# Antibody mutations against a Spirochaetales cofactor biosynthesis protein

How can an antibody cover greasy side chains while satisfying the charged and polar groups beside them? That is the problem at this site on a dinitrogenase iron-molybdenum cofactor biosynthesis domain-containing protein from Spirochaetales. Its helices present leucines, a tryptophan and an arginine, next to strands joined by an acidic loop.

Target sequence: MADKEKTVESSPSKYRVAVASTDGESVNIHYGKSNLFYIYYVDDETGYDLVEKRSVTPVCQDGSHVKSDMEESVKQFKDCKYVVASRIGAGALQALTSSGIISMELPGSIDDAILKVWKYNRVQGLFSNLQSE

Starting antibody Fv: VH: QVQLQQSGAELVKPGASVKISCKASGYTFTRAYFNWVKQRPGKGLEWIGQISLRTGSTNYNGKFKGKATLTADKSSSTAYMQFSSLTSEDSAVYFCARSNYFDDDSLYYWGQGTTLTVSS VL: DIQMTQTTSSLSASLGDRVSISCRASQDIDLELNWYQQKPDGTVKLLIHYTALLASGVPSRFSGSGFGTDYSLTITNLEQEDIATYFCQQSYSSPVTFGAGTKLEIK

A model of the two together, with the target as the first chain:
Amino acid sequence: MADKEKTVESSPSKYRVAVASTDGESVNIHYGKSNLFYIYYVDDETGYDLVEKRSVTPVCQDGSHVKSDMEESVKQFKDCKYVVASRIGAGALQALTSSGIISMELPGSIDDAILKVWKYNRVQGLFSNLQSE
Amino acid sequence: QVQLQQSGAELVKPGASVKISCKASGYTFTRAYFNWVKQRPGKGLEWIGQISLRTGSTNYNGKFKGKATLTADKSSSTAYMQFSSLTSEDSAVYFCARSNYFDDDSLYYWGQGTTLTVSS
Amino acid sequence: DIQMTQTTSSLSASLGDRVSISCRASQDIDLELNWYQQKPDGTVKLLIHYTALLASGVPSRFSGSGFGTDYSLTITNLEQEDIATYFCQQSYSSPVTFGAGTKLEIK
């Protein structure tokens, strides 16, 4: 039941999305300024389910806390296929892409953002299947 | 696993009304649509319409407006299809089918079918 | 309404064969094409959605392809349990519509 659905498994229909959010309801903060990411497990059948609230050190703090670089920041999301924020700077975009993580700027409700991720993921899965033939 | 259980076969006379039920069990959520599909021998499959359990909103194939009425009961996760003014052309197997969370118009889960026979 | 045409109403093949079933839409349906299997006992299941994405639990010997108006379902290494009628369905525009079906028999 739910326990099996929370196990990380590589599948076109099952994956994790990290969402930068201050309130757990909206995508309302820049990737580099967020100290909190909501980690969702997305499943075509059940929709999405919050599986973790992940505290992170913001990359774009006012210089007084410069211990991590962008490469270290993105390692915190290696279990995620997607990272979603209201804005994502060029440095973050490059680092996430280099780590194989797809980033998307999707301000608005988390429900709408996850639907857009799902629509994108469906199309990407189709092209991956076509390329392998 | 979502399972859909439909009410049993119906034998009715022309001009009668009938109400067919479809009860969902397993993990269910109200966003998904319940769809109804007619299958006559030699005619293939015809989509009748759909109803949202969450909102009660309906969308009908124009061929079935005025013939079929879709309703739902959230508390029992049950969808209903009622026919009126039955004729022999309404004799068919009727399936209910449910979408998944994101894809409203693809029929991921199917009931076993309900045979309706309209005979004088 | 969008008409879905499966010109082959039945086809016979041997175990282990590769078969393809065609489906044509009366207009471009932007890859929004599904395939369903109806077994002889009448039970129906989704095989493929969005042209080529396998539904949960469907063997990889099933595959789909297509573009625009022309779509196909391919079954490789045909097995006895593949005896069924196969329907295409467009999910692009309301009302959703089905092809007339292609009955697959094992000779």

All structures and binding outcomes here are computed predictions, and none has been measured. Antibody residues are marked heavy or light, and unmarked residues belong to the target. Numbering runs sequentially along each chain. Each mutant is compared with the working design, initially the starting antibody.

## Heavy F102L + light A52V

Q: Heavy F102, in CDR-H3, lies against V42, D44, G47, I114, L115 and W118. Light A52, in CDR-L2, grazes L126 and N129. Evaluate the effect of heavy F102L + light A52V on affinity.

A: No discernible effect is predicted, so the working design stands. In a shifted pose, heavy L102 meets G47, Y48 and W118, and light V52 rests on L126. CDR-H1 gains contact with Y48 and D49, while heavy Y101 leaves T46 and G47 and heavy Y109 loses its hydrogen bond to E45. Gains and losses may cancel.

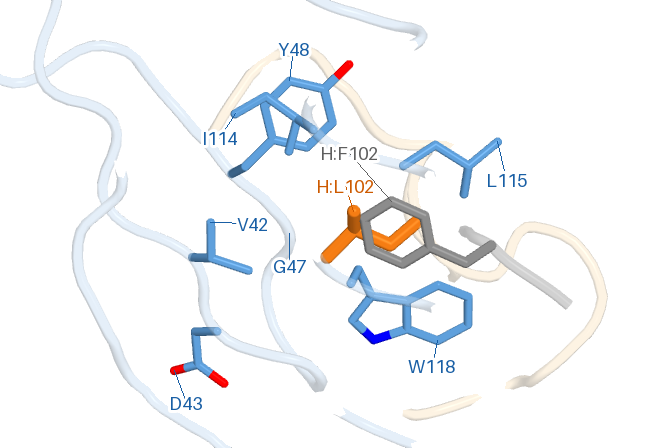
Heavy F102L near V42, G47, Y48, L115 and W118, with the old side chain gray, the new one orange and target residues blue. Dashes in these pictures mark polar contacts in a single prediction; the discussion ignores those that don't recur across predictions.

## Heavy F102L

Q: The heavy F102 ring spans V42, D44 and G47 and the helical I114, L115 and W118. What is heavy F102L alone likely to do to binding?

A: Likely enhance it, according to the prediction, and this mutant becomes the working design. Leucine touches G47, Y48, L115 and W118. Heavy R31 gains packing and a hydrogen bond with Y48 and a salt bridge to D49, although heavy Y101 and heavy Y109 suffer the same losses as before. The smaller hydrophobe may let CDR-H1 settle against the strand. By comparison, light A52V appears to have offset this benefit.

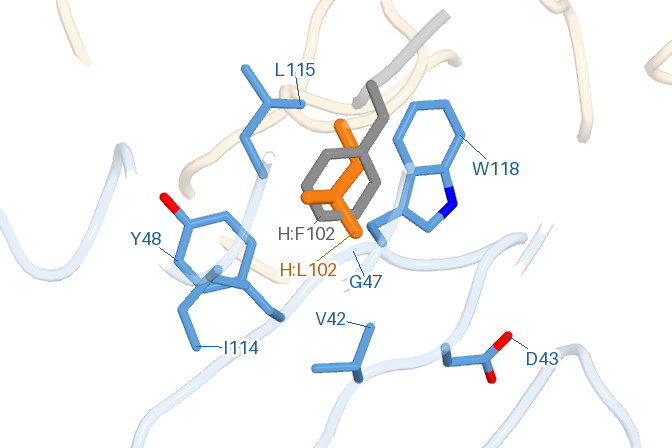
Heavy F102L with V42, G47, Y48, I114, L115 and W118.

## Heavy F29S + heavy D105N

Q: Heavy F29, in CDR-H1, now lies along T46, G47, Y48 and D49. Heavy D105, in CDR-H3, makes no lasting target contact. Is heavy F29S + heavy D105N something I would regret ordering?

A: No, predicted binding improves, and both mutations enter the working design. Heavy S29 hydrogen-bonds to D49, while heavy N105 remains unengaged. A hydroxyl may suit that carboxylate better than a phenyl ring does, and shedding a negative charge may help near an acidic site. Since the mutations arrive together, neither can claim the credit.

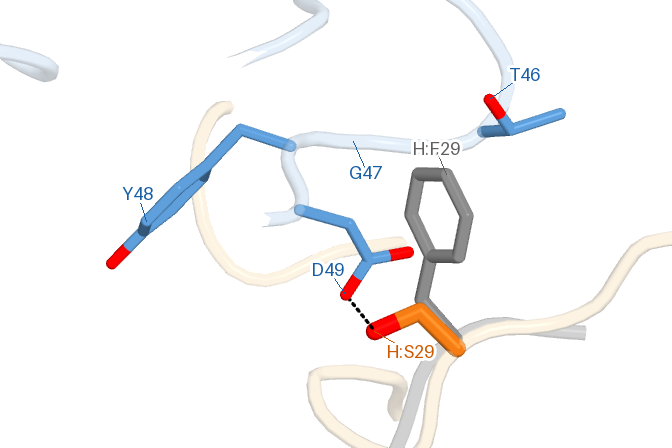
Heavy F29S beside T46, G47, Y48 and D49.

## Light T51A

Q: Light T51 sits in CDR-L2 with no regular partner on the target. What does light T51A do to binding?

A: Nothing notable: modelled binding holds steady, and the working design keeps threonine. Alanine finds no partner either, which suggests that this side chain matters little to the interface.

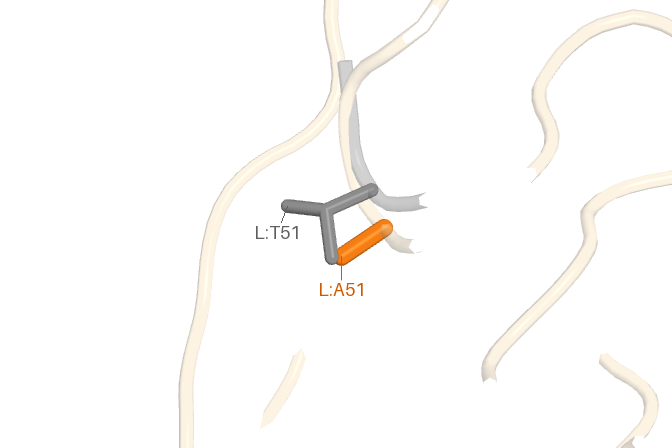
Light T51A, with no target residue near enough to be drawn.

## Heavy D103E

Q: Heavy D103, in CDR-H3, leans on W118 and forms a salt bridge with R122. Is heavy D103E neutral as far as binding goes?

A: No, it is predicted to be detrimental, and aspartate stays. Glutamate instead pairs with K119 and touches L115, and the pose moves. Heavy S29 and heavy Y101 gain hydrogen bonds to the target backbone, but heavy L102 loses G47, Y48 and L115. An extra methylene seems to redirect the same charge at the expense of neighboring packing.

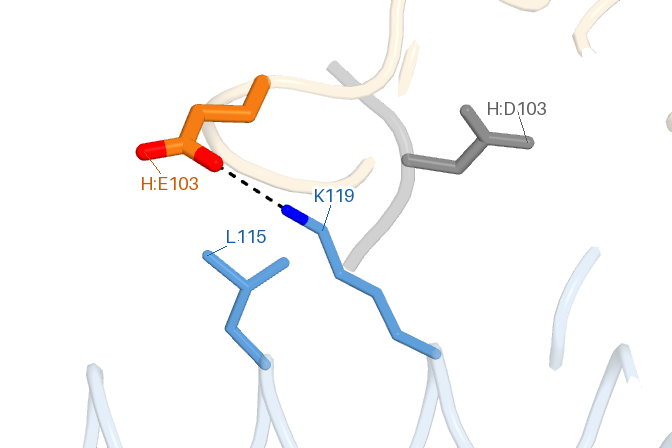
Heavy D103E with L115 and K119, the old binder overlaid on the new pose.

## Heavy Y101F

Q: Heavy Y101, in CDR-H3, now only brushes Y48. Evaluate the effect of heavy Y101F on affinity.

A: Computed affinity shows no discernible change, and the mutation is not adopted. Phenylalanine skims Y48 just as lightly, while heavy Y27 gains packing against D49. The hydroxyl at heavy position 101 appears dispensable.

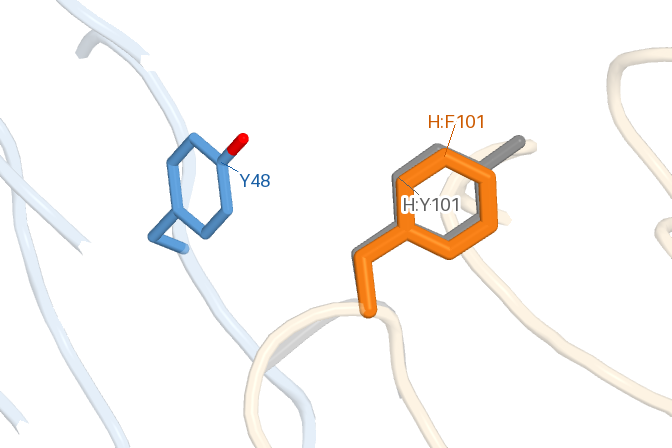
Heavy Y101F next to Y48.

## Heavy L102I

Q: Heavy L102 nestles among G47, Y48, L115 and W118. What is heavy L102I likely to do to binding?

A: It is expected to diminish it, so leucine remains. Isoleucine retains G47, Y48 and W118 but misses L115, and heavy R98 loses its hydrogen bond to the T46 backbone. Branching nearer the main chain probably fits less well. Of the side chains tried here, only leucine reaches Y48 and L115 together, and only without light A52V.

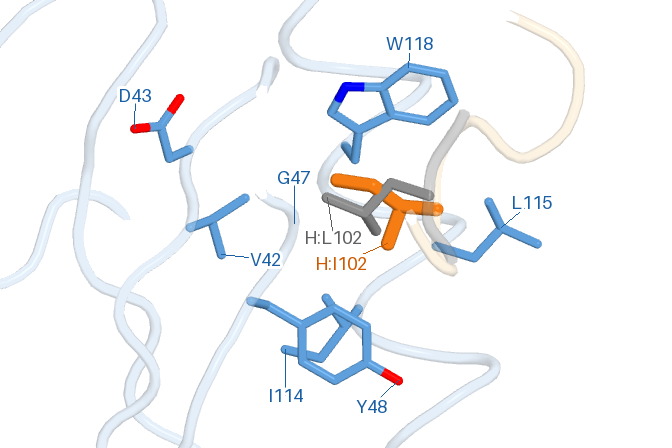
Heavy L102I with V42, G47, Y48, I114, L115 and W118.

## Heavy N100D + light H49F

Q: Heavy N100, in CDR-H3, hydrogen-bonds to the backbone of D44 and E45 and touches T46 and G47. The framework residue light H49 rests on D44. Would I regret ordering heavy N100D + light H49F?

A: Probably: predicted binding gets far worse, and neither mutation is kept. Heavy D100 retains only G47, while light F49 still meets D44. The salt bridge from heavy R31 to D49 disappears, though heavy Y101 gains packing on Y48 and heavy Y109 a hydrogen bond to E45. Aspartate lacks the amide's hydrogen-bond donor and brings negative charge to an acidic loop. That is a plausible cause, but placing a nonpolar ring against D44 may also contribute.

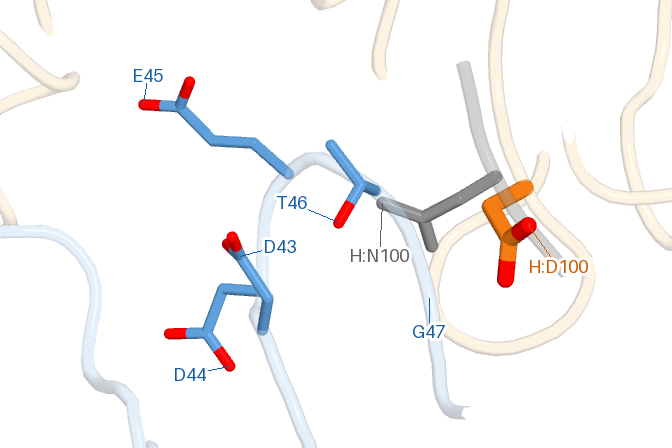
Heavy N100D beside D43, D44, E45, T46 and G47.

## Heavy D103S

Q: Heavy D103 contacts W118 and pairs its charge with R122. What does heavy D103S do to binding?

A: It weakens modelled binding, so the working design is unchanged. Serine still touches W118 but cannot form the R122 salt bridge, and heavy R31 loses its bridge to D49. Together with the glutamate result, this suggests that both charge and length matter.

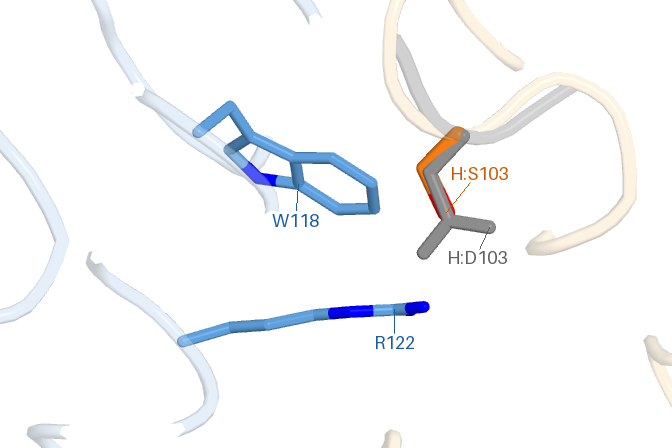
Heavy D103S with W118 and R122.

## Heavy D103F + light L31W

Q: Heavy D103 engages W118 and R122, while light L31, in CDR-L1, just reaches L126. Is heavy D103F + light L31W a neutral change for binding?

A: No, it is computed to be detrimental, and both mutations are dropped. Light W31 lies against L126 and F127, but heavy F103 has no stable contact. Heavy Y101 picks up Y48 and L115, and heavy D104 picks up W118. Meanwhile, heavy L102 leaves G47 and Y48, and heavy R31 no longer pairs with D49. Losing aspartate likely hurts again, although the tryptophan's own effect is unresolved.

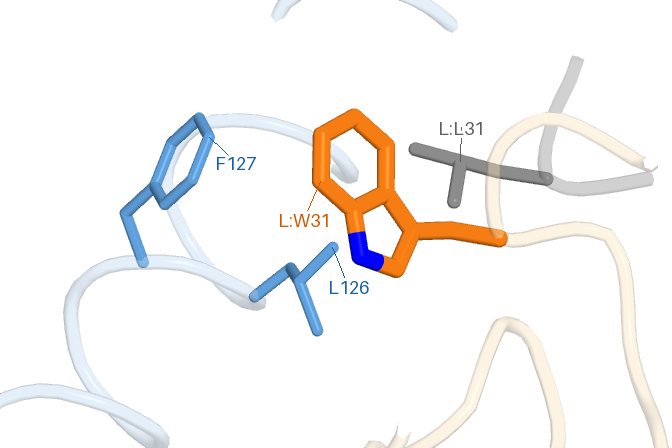
Light L31W with L126 and F127.

## Light S56Y

Q: Light S56, in CDR-L2, hydrogen-bonds to E45 through its backbone and side chain. Evaluate the effect of light S56Y on affinity.

A: There is no discernible effect on predicted affinity, and serine stays. Tyrosine preserves the backbone bond, hydrogen-bonds to S13 and D43, and spreads over S13, K14, D43 and E45. These contacts do not explain why a wider footprint brings no gain.

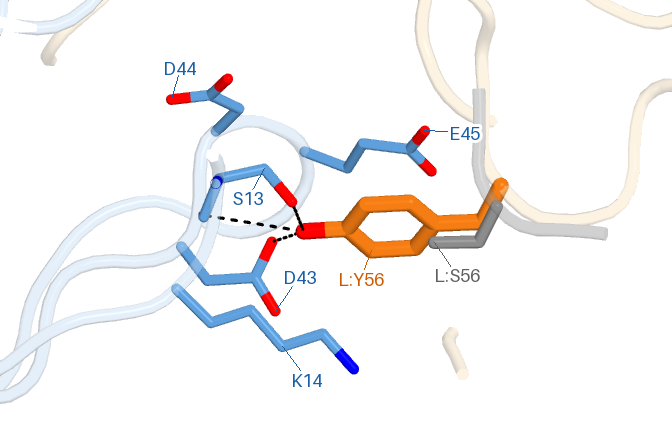
Light S56Y with S13, K14, D43, D44 and E45.

## Light L53E

Q: Light L53, in CDR-L2, sits against the helical R122, G125 and L126. What is light L53E likely to do to binding?

A: Likely diminish it, by this prediction, so leucine is retained. Glutamate hydrogen-bonds to the L126 backbone, and heavy Y109 to E45, but the leucine's packing is gone and no salt bridge to R122 replaces it. This patch seems to prefer nonpolar cover despite the nearby arginine.

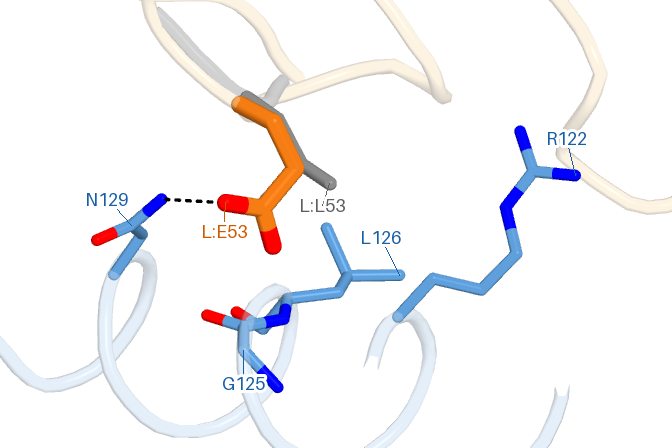
Light L53E with R122, G125, L126 and N129.

## Heavy Y27K + light S56R

Q: Heavy Y27, in CDR-H1, touches T46 and hydrogen-bonds to D49, while light S56 bonds to E45. Is heavy Y27K + light S56R an order I would regret?

A: Not really: expected binding is about the same, and the working design stands. Heavy K27 loses D49 and only grazes T46. Light R56 keeps the backbone bond, hydrogen-bonds to S13 and forms salt bridges with D43 and E45, but lies against the positive K14. Heavy Y109 gains a hydrogen bond to E45, and light H49 leaves D44. The mutations may offset each other, or each may matter little.

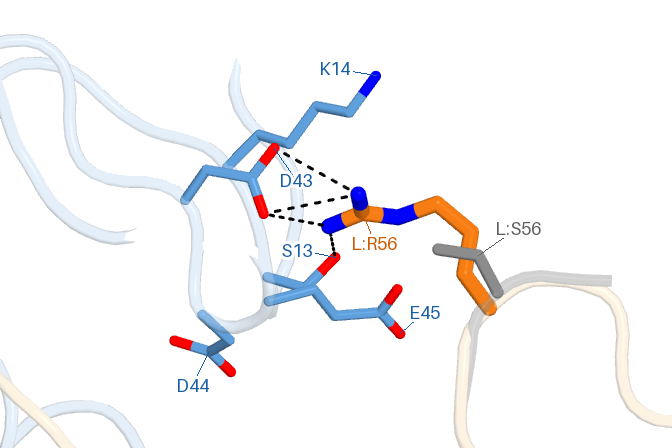
Light S56R with S13, K14, D43, D44 and E45.

## Heavy Y108I

Q: Heavy Y108, in CDR-H3, lies across D44 and E45. What does heavy Y108I do to binding?

A: It weakens predicted binding, and tyrosine is kept. Isoleucine reaches only E45, and heavy R98 loses its hydrogen bond to the T46 backbone. The broad ring may both cover the acidic loop and help position its CDR-H3 neighbors.

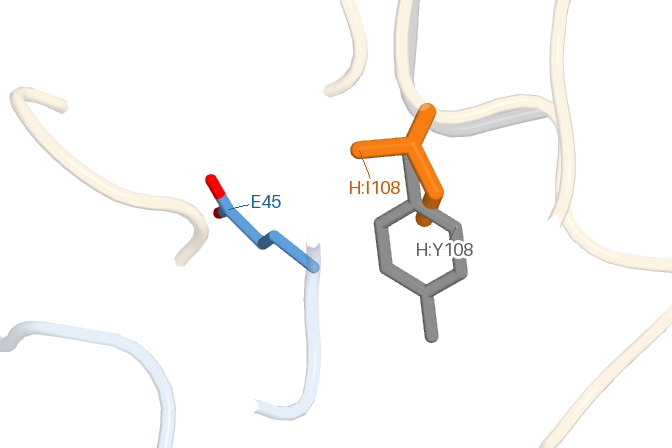
Heavy Y108I beside E45, the old binder overlaid on the new pose.

## Heavy F29S + heavy F102L + heavy D105N

The best design carries these mutations. It is predicted to bind far better than the starting antibody, with a confidently modelled interface.

Final sequence: VH: QVQLQQSGAELVKPGASVKISCKASGYTSTRAYFNWVKQRPGKGLEWIGQISLRTGSTNYNGKFKGKATLTADKSSSTAYMQFSSLTSEDSAVYFCARSNYLDDNSLYYWGQGTTLTVSS VL: DIQMTQTTSSLSASLGDRVSISCRASQDIDLELNWYQQKPDGTVKLLIHYTALLASGVPSRFSGSGFGTDYSLTITNLEQEDIATYFCQQSYSSPVTFGAGTKLEIK

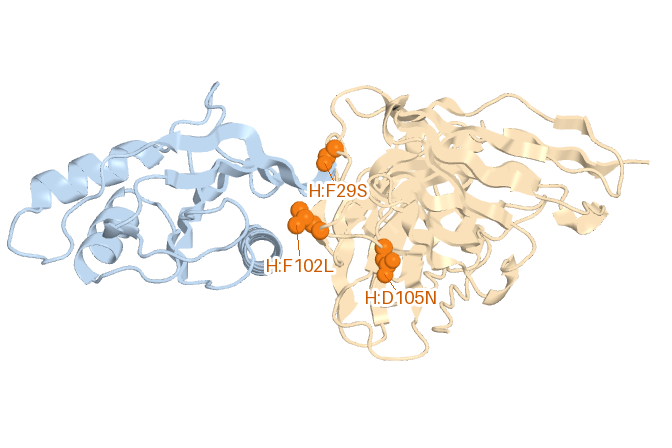
The final complex, with the target pale blue, the binder pale orange and the side chains of heavy F29S + heavy F102L + heavy D105N as orange spheres.

What does this target want? The predictions favor a closely fitted CDR-H3: leucine at heavy 102 against G47, Y48, L115 and W118, and a short acid at heavy 103 for R122. At the acidic loop, they favor an aromatic ring at heavy 108 and, on evidence from a paired mutation, a neutral hydrogen-bond donor at heavy 100.

Around this core, the favored design meets D49 with heavy Y27, heavy S29 and heavy R31, though the serine's benefit cannot be separated from that of heavy D105N. Light Y50 and the nonpolar light L53 cover the helix around R122 and L126.

The predictions argue against isoleucine at heavy 102, lengthening or removing the acid at heavy 103, glutamate at light 53 and, most strongly, heavy N100D + light H49F. The changes tried at light 51, light 56 and heavy 101 bring no predicted gain, even where they add contacts.